Single substitutions in a nanobody modeled against a DUF5678 protein

The starting design was a 114-residue nanobody placed against a DUF5678 domain-containing protein from Chloroflexota, possibly a single domain of that protein.

Target: MMNVTIQIPDHLQAEFEQRARERYGDAGPARALQEAIALWLETVAERDGLKAERALNNQVYRRLKGDLEREHQGKYVVIAHGALQGVGDTLEQVAGLATEARHRLVFRVGEAPPRRRERLWQMQRS

Starting nanobody: QVQLVESGGGLVQAEGSLRLSCLVSGDFPGFSLAGWYRQAPGKQREFVARINVFDSTDYADSVRGRFTISKDNSKKTLYLQMGSLQPEDTAVYYCRLLDSGSYWGQGTQVTVSS

Backbone model:
């Protein structure tokens, strides 16, 4: 067991204590804080997992780029799970590949894969 | 850590047939994009056939109608059925897989005598 002392802004502390007691009674603040820590840890783990998957797929893209450009210029490609998932003549042919993945690269050969800020539709939760 | 090993090459008379196999060992990724290439003495390696994850195939014009590429994911094997072989088909045949990287086999010799 670890004891940690933190300072909380007064406006956050007041609302937190009120809502925690409304939900759980006298043990409310302690119980709600444990729930908040668990949620934060879950969020960090999901973010780290996405970051790792993106790095892996970007590495595969760099390894395959030259070969794809030489022989599959203009084709559509999906990279996910650390590997090439498929190549097709149209986006529609490949768009369904690996849609369950946390991260996938979907692009046309000869064009750079989208940067992070253009990937909202690629962010997926299982 | 994918390794590709070709087999099934050999000496065959013109108009004969051969079936090449390519066994994938190590971390088998599935056949997302796989194919066969060949290299005759003194020439550059050239494309022969490829197959994608949807079983869609593509062939060099010189082999279209005579060669058939196929795959068996459960056996981790890529095949090239070669029919109506001609002396011009004489080459070392290589299998290739694009997956987590670009992988090549070591090659198998096919020699077609007249």
């Amino acid at each position: 067991m670890m004891n940690v002392t933190i300072q909380i802004p007064d406006h956050l502390q007041a609302e937190f204590e009120q809502r925690a007691r409304e939900r759980y009674g006298d043990a409310g603040p302690a119980r709600a804080l444990q729930e908040a820590i668990a949620l934060w840890l879950e969020t960090v783990a999901e973010r780290d997992g996405l970051k790792a998957e993106r790095a892996l797929n970007n590495q595969v893209y760099r390894r395959l780029k030259g070969d794809l450009e030489r022989e599959h210029q203009g084709k559509y490609v999906v990279i996910a799970h650390g590997a090439l998932q498929g190549v097709g003549d149209t986006l529609e042919q490949v768009a369904g590949l690996a849609t369950e993945a946390r991260h996938r690269l979907v692009f046309r050969v000869g064009e750079a894969p989208p940067r992070r800020r253009e990937r909202l539709w690629q962010m997926q939760r299982s | 850590q994918v390794q590709l090993v070709e087999s099934g090459g050999g000496l065959v008379q013109a108009e004969g047939s051969l079936r090449l196999s390519c066994l994938v060992s190590g971390d088998f990724p599935g056949f997302s994009l796989a194919g066969w290439y060949r290299q005759a003495p003194g020439k550059q390696r050239e494309f022969v056939a490829r197959i994608n994850v949807f079983d869609s195939t593509d062939y060099a014009d010189s082999v279209r109608g005579r060669f058939t590429i196929s795959k068996d994911n459960s056996k981790k094997t890529l095949y090239l059925q070669m029919g109506s072989l001609q002396p011009e088909d004489t080459a070392v045949y290589y299998c290739r897989l694009l997956d987590s990287g670009s992988y090549w086999g070591q090659g198998t010799q096919v020699t077609v005598s007249s």

The nanobody sat across helices and strands of the target. Its CDR3 met the helix bearing target R63, L64, D67 and E71, and also reached the backbone of target L84. CDR1 lay against target H72, L84 and Q85, while CDR2 extended from H72 to V87, Q93, V94 and L97. Framework residue Y37 hydrogen-bonded to target E71.

All structures and binding effects described here were computed, and none has been checked by experiment. Numbering runs sequentially along each chain, without an antibody scheme. Each mutant carried one nanobody substitution and was compared with the parent sequence, the best design up to that point.

1. S32E replaced a CDR1 serine that hydrogen-bonded to the backbone of target L84 and lay against L84 and Q85. The mutant was predicted to destabilize the complex severely. No reliable binding arrangement emerged, suggesting that a long, charged side chain did not fit so close to the target strand.

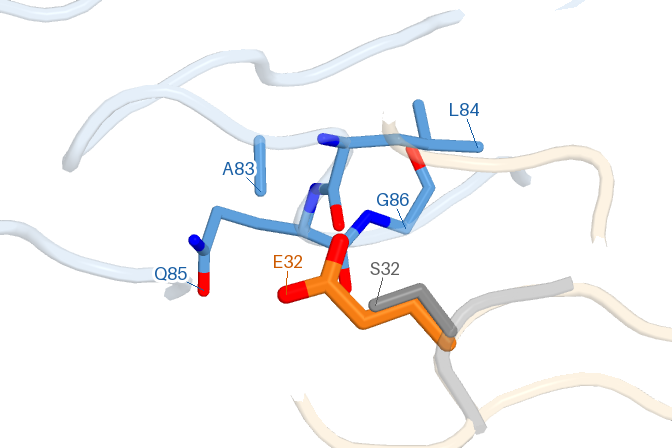
S32E overlaid on the parent pose near target L84 and Q85, with the old side chain gray, the new one orange and target residues blue. In every panel, a dashed line is a polar contact in that particular model; the text follows the consensus of the predictions, so the two can differ.

2. S102D altered a CDR3 serine that hydrogen-bonded to target D67. The calculation strongly disfavored it and could not place the nanobody with confidence. Aspartate probably failed because it exchanged a hydrogen-bond donor for a negative charge beside another carboxylate.

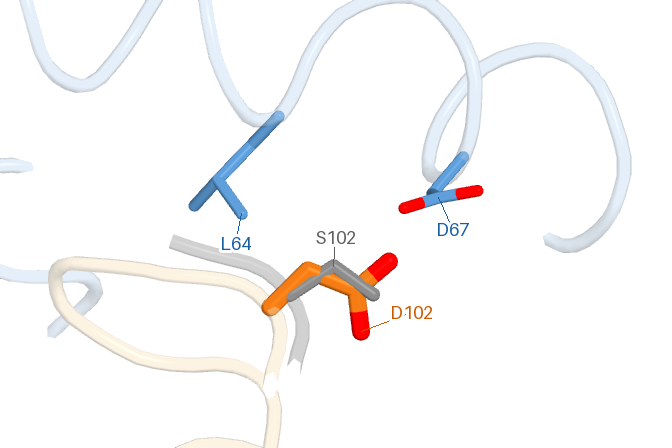
S102D overlaid on the parent pose, with target L64 and D67.

3. In L33Y, tyrosine took the place of a CDR1 leucine resting against target H72 and L84. The result was a large predicted loss. The binding mode became uncertain, perhaps because the space between those residues could not take a rigid aromatic ring.

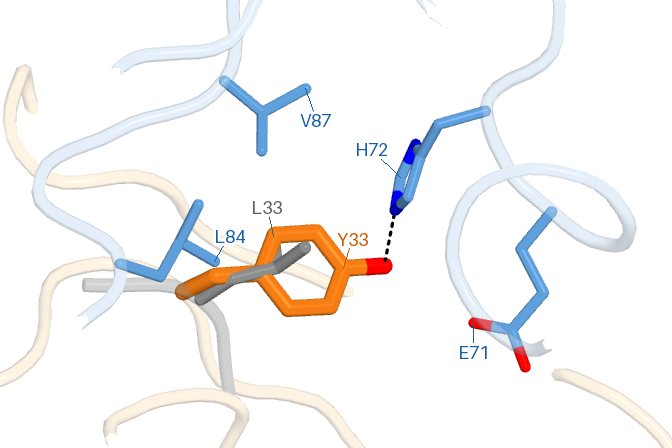
L33Y with target E71, H72, L84 and V87.

4. R50F changed the CDR2 arginine that lay along target H72. This mutant was expected to be a much weaker binder, and the model found no dependable pose for it. Phenylalanine may have been too broad and inflexible here, and it removed a positive charge near target E71.

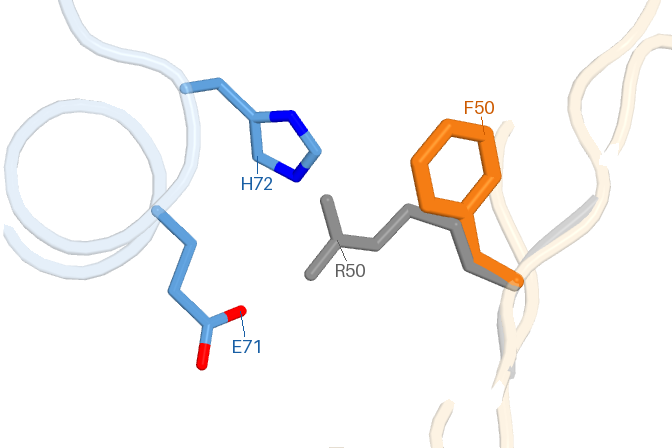
R50F overlaid on the parent pose, with target E71 and H72.

5. S102T added a methyl group to the serine that hydrogen-bonded to target D67. It was predicted to strengthen binding and became the parent sequence. Threonine kept the hydrogen bond and also nestled against D67. Elsewhere, nanobody R50 gained a salt bridge to target E71, while nanobody R96 lost its close packing with D67 but kept its salt bridges. The benefit plausibly came from retaining the hydroxyl while filling a little more space.

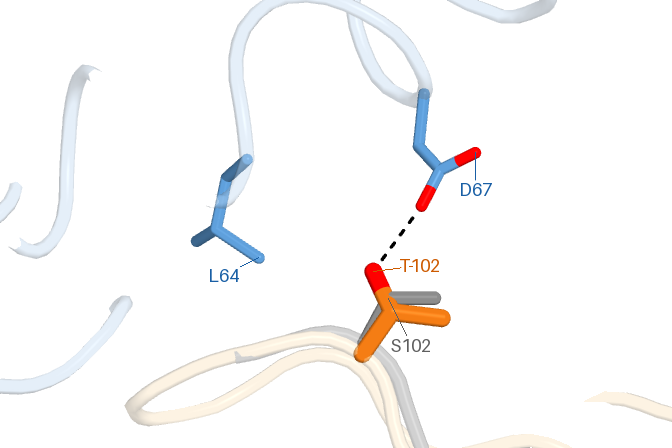
S102T beside target L64 and D67.

6. S100G removed the side chain of a CDR3 serine whose backbone hydrogen-bonded to target R63. The substitution was predicted to weaken binding sharply. Glycine kept that hydrogen bond, so the contacts did not explain the result. One possibility is that the loop became too flexible to hold its bound shape.

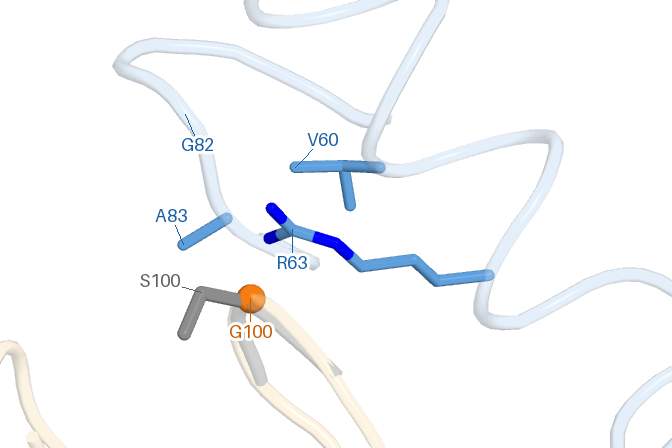
S100G with target V60, R63, G82 and A83.

7. L33Q put a polar amide in place of the leucine touching target H72 and L84. The calculation disfavored the mutant. Glutamine still met H72 but traded L84 for target V87. Nanobody L98 shifted from target L68, which it touched in the parent, toward L84, and nanobody Y37 lost its packing with target E71, although R96 regained its own with D67. Together with L33Y, this suggested a preference for a medium-sized aliphatic residue.

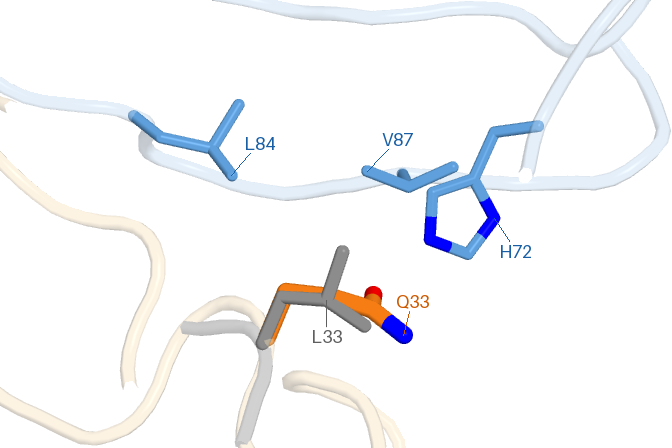
L33Q among target H72, L84 and V87.

8. R50G removed the arginine side chain, which now formed a salt bridge with target E71 as well as touching H72. A predicted loss followed. Glycine made no lasting contact with the target, and nanobody Y37 no longer lay snugly against E71. Arginine thus appeared to supply both charge and surface, although an empty space seemed less disruptive than the phenylalanine tried earlier.

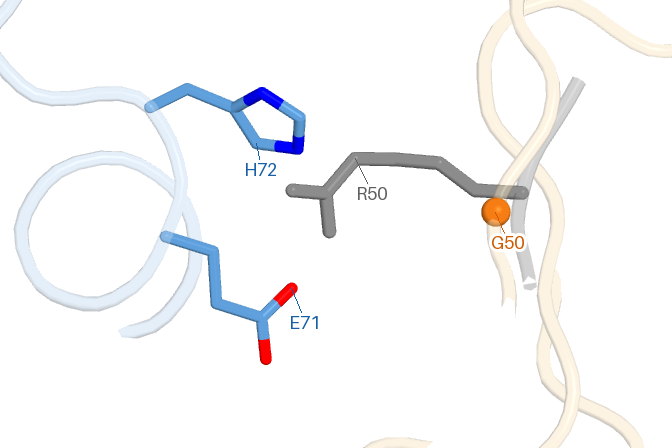
R50G near target E71 and H72.

9. L98F enlarged a CDR3 leucine that sat against target L64 and L68. The mutant was expected to bind far more weakly. Its placement on the target was unresolved, possibly because the ring crowded this hydrophobic patch on the helix.

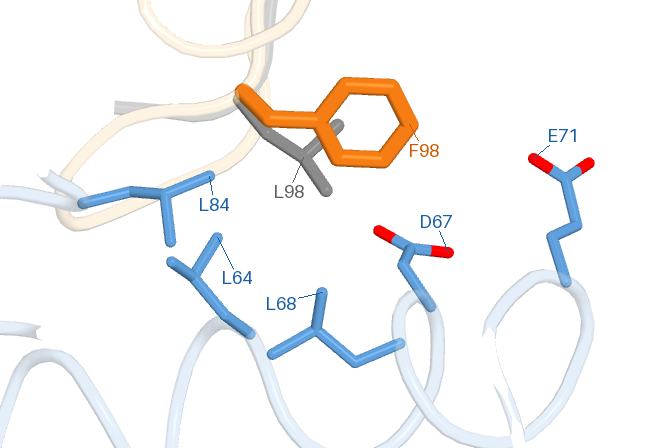
L98F overlaid on the parent pose, with target L64, D67, L68 and L84.

10. L98V shortened the same leucine, the partner of target L64 and L68. The calculation heavily disfavored it and again gave no trustworthy pose. Valine is shorter and branches nearer the backbone, so it may not have reached the patch. With both a larger and a smaller hydrophobic residue faring poorly, shape seemed to matter as much as hydrophobicity.

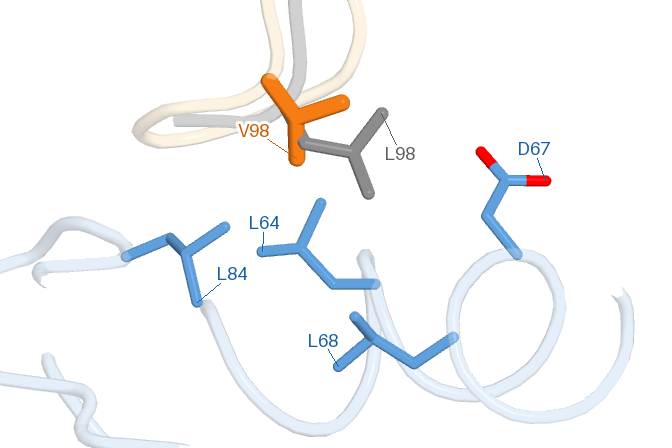
L98V with target L64, D67, L68 and L84.

11. S32A removed the hydroxyl from the serine that lay against target L84 and Q85 and hydrogen-bonded to the L84 backbone. It was predicted to stabilize the complex and was carried forward alongside S102T as the parent sequence. Alanine lost the hydrogen bond but stayed against both residues, and nanobody R96 recovered its packing with target D67. In light of S32E, small size appeared to count most, and the hydrogen bond may not have repaid the cost of burying a hydroxyl.

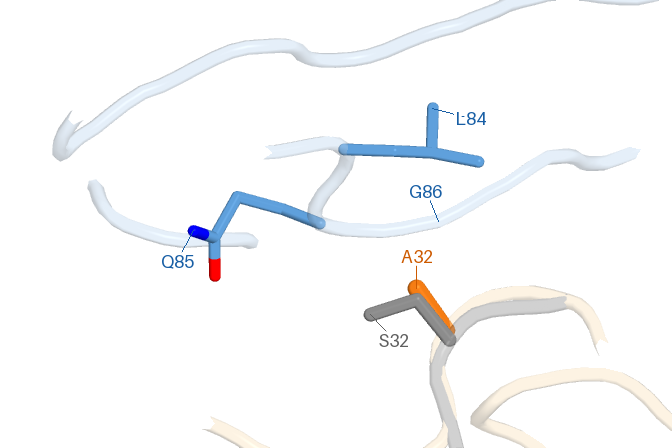
S32A beside target L84, Q85 and G86.

12. F54V replaced the CDR2 phenylalanine that covered target Q93, V94 and L97. This produced a large predicted loss. Valine only grazed Q93, and nanobody L33 moved from target L84 to V87. The ring had probably anchored this end of the interface, covering a largely nonpolar surface that valine could not span.

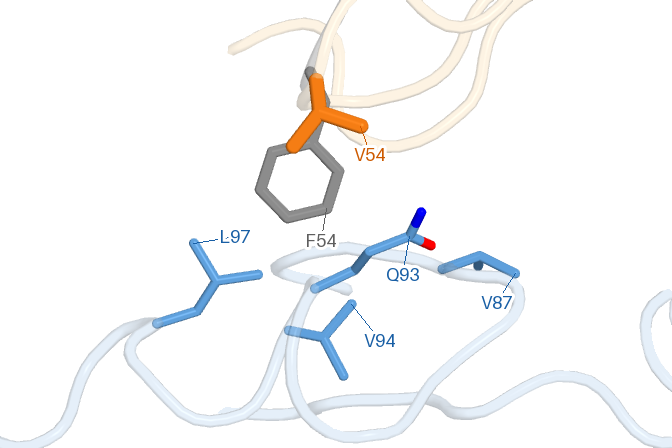
F54V with target V87, Q93, V94 and L97.

13. S100W introduced a bulky indole at the serine whose backbone bonded to target R63. It was predicted to destabilize the complex greatly. No well-defined binding mode remained, and the likeliest reason was a lack of room between the target helix and the region around G82 and A83.

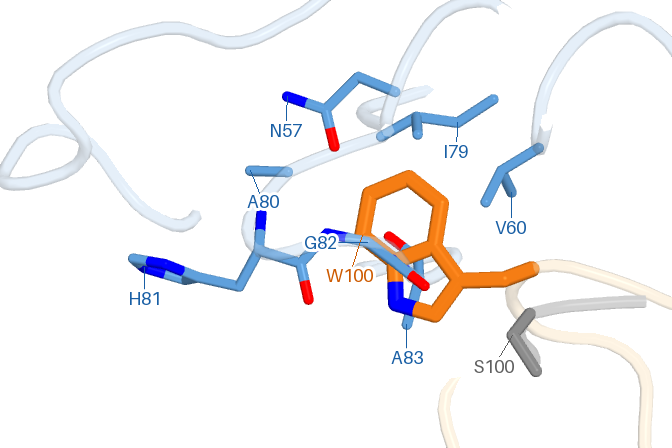
S100W overlaid on the parent pose, with target residues including V60, H81, G82 and A83.

14. G101D added an acidic side chain to a CDR3 glycine that only brushed target R63 and L64. Predicted binding was essentially unchanged, and the parent sequence was kept. Aspartate leaned against R63, but no salt bridge appeared. The position seemed to have room for this side chain while gaining little from it.

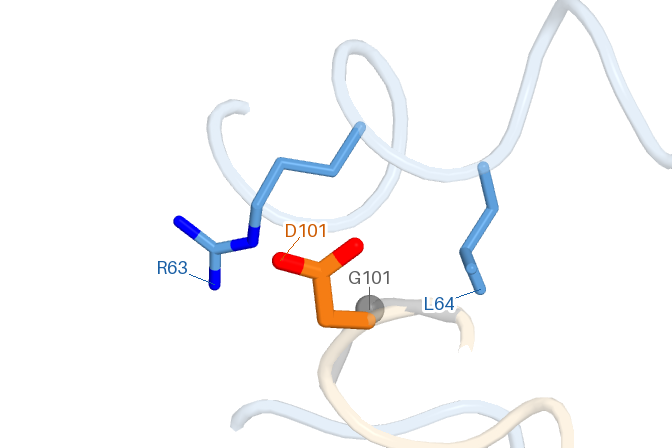
G101D next to target R63 and L64.

15. S100T added a methyl branch to the serine that bonded through its backbone to target R63. The mutant was expected to be a weaker binder. Threonine preserved the bond and gained contact with target A83, but nanobody L33 lost contact with target L84. The branch may have nudged the nanobody out of position. Serine was thus preferred over all the replacements, perhaps because it was compact without being as flexible as glycine.

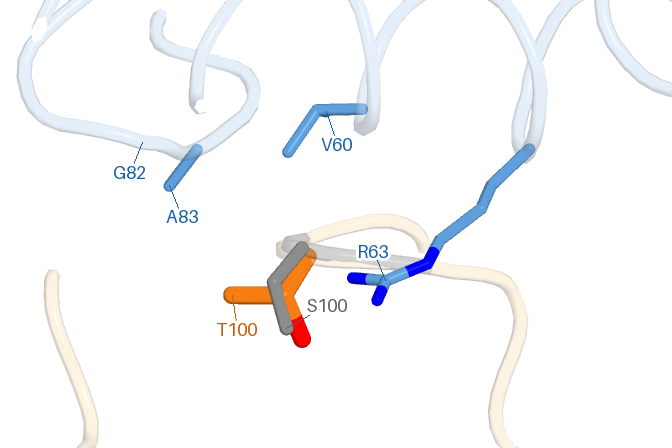
S100T with target V60, R63, G82 and A83.

16. T102F replaced the threonine that touched and hydrogen-bonded to target D67. The calculation disfavored it by a wide margin, leaving the nanobody's position in doubt. Phenylalanine offered the carboxylate no donor and added considerable bulk. Along with S102D, it pointed to a need for a small hydroxyl-bearing residue.

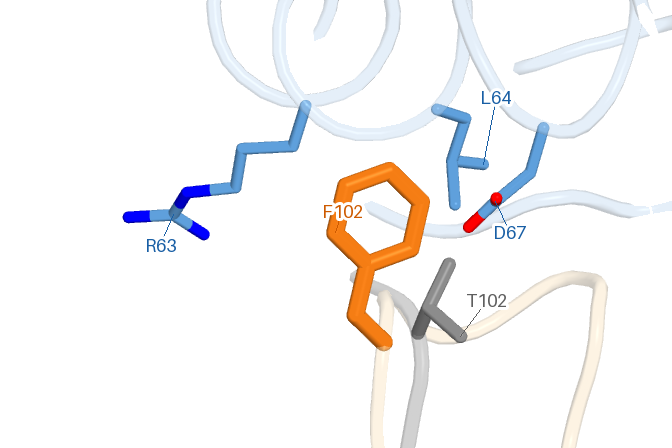
T102F overlaid on the parent pose, with target R63, L64 and D67.

17. V53M lengthened a CDR2 valine that made only glancing contact with target Q85 and G86. It was predicted to weaken binding. Methionine reached target L97, but neighboring nanobody F54 lost Q93 and V94, and nanobody L33 lost L84. The new contact apparently came at the expense of more valuable ones.

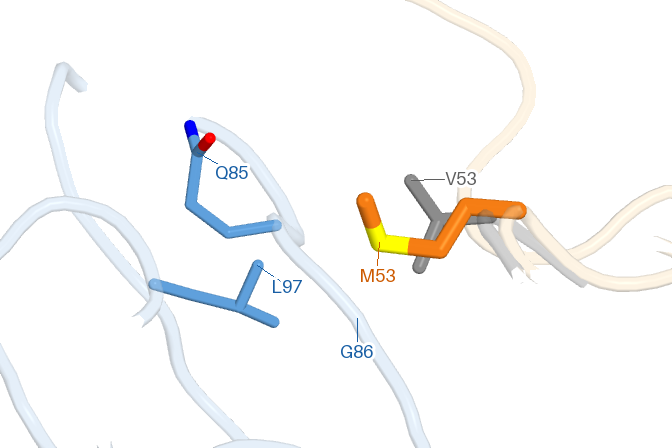
V53M near target Q85, G86 and L97.

18. D99G removed the side chain of a CDR3 aspartate that formed a backbone-to-backbone hydrogen bond with target L84. The calculation found no appreciable difference, so the parent sequence stood. Glycine maintained the bond, and nanobody L98 gained contact with L84. The position appeared to contribute mainly through its backbone.

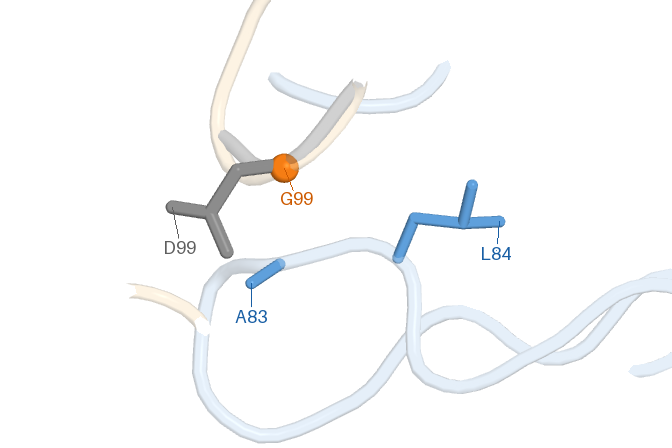
D99G beside target A83 and L84.

The best design overall was S32A+S102T. It was expected to be a much stronger binder than the starting nanobody, although its modeled interface carried only moderate confidence.

Final nanobody: QVQLVESGGGLVQAEGSLRLSCLVSGDFPGFALAGWYRQAPGKQREFVARINVFDSTDYADSVRGRFTISKDNSKKTLYLQMGSLQPEDTAVYYCRLLDSGTYWGQGTQVTVSS

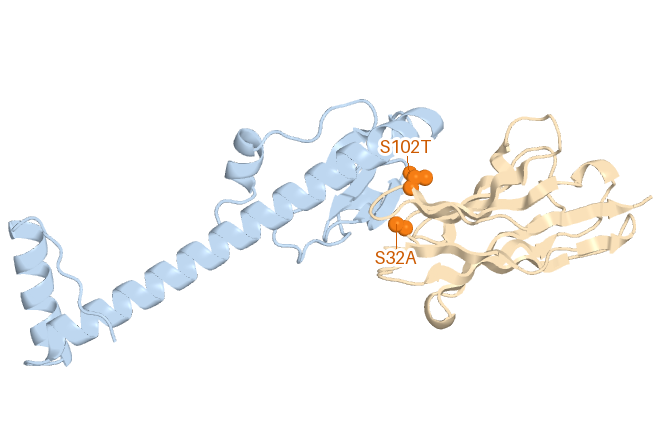
The final complex, with the target pale blue, the nanobody pale orange and the side chains of S32A+S102T as orange spheres.

Against this target, the predictions favored closely fitted hydrophobic side chains at three nanobody positions: leucine at 33 for target H72 and L84, leucine at 98 for target L64 and L68, and phenylalanine at 54 for target Q93, V94 and L97. Beside the acidic target pair D67 and E71, they favored positive charge and hydrogen-bond donors, namely arginine at 50 and threonine at 102. Nanobody R96 and Y37 also engaged that pair, and N52 bonded to the target V87 backbone, but these were never varied.

Small residues were preferred where the nanobody approached the target strand, with alanine at 32, serine at 100 and valine rather than methionine at 53. Position 99 tolerated glycine and position 101 tolerated aspartate, neither with a predicted gain. The calculations argued against acidic residues at 32 and 102, aromatic rings at 33, 50, 98, 100 and 102, smaller side chains at 50, 54, 98 and 100, and added contacts that displaced the existing hydrophobic ones.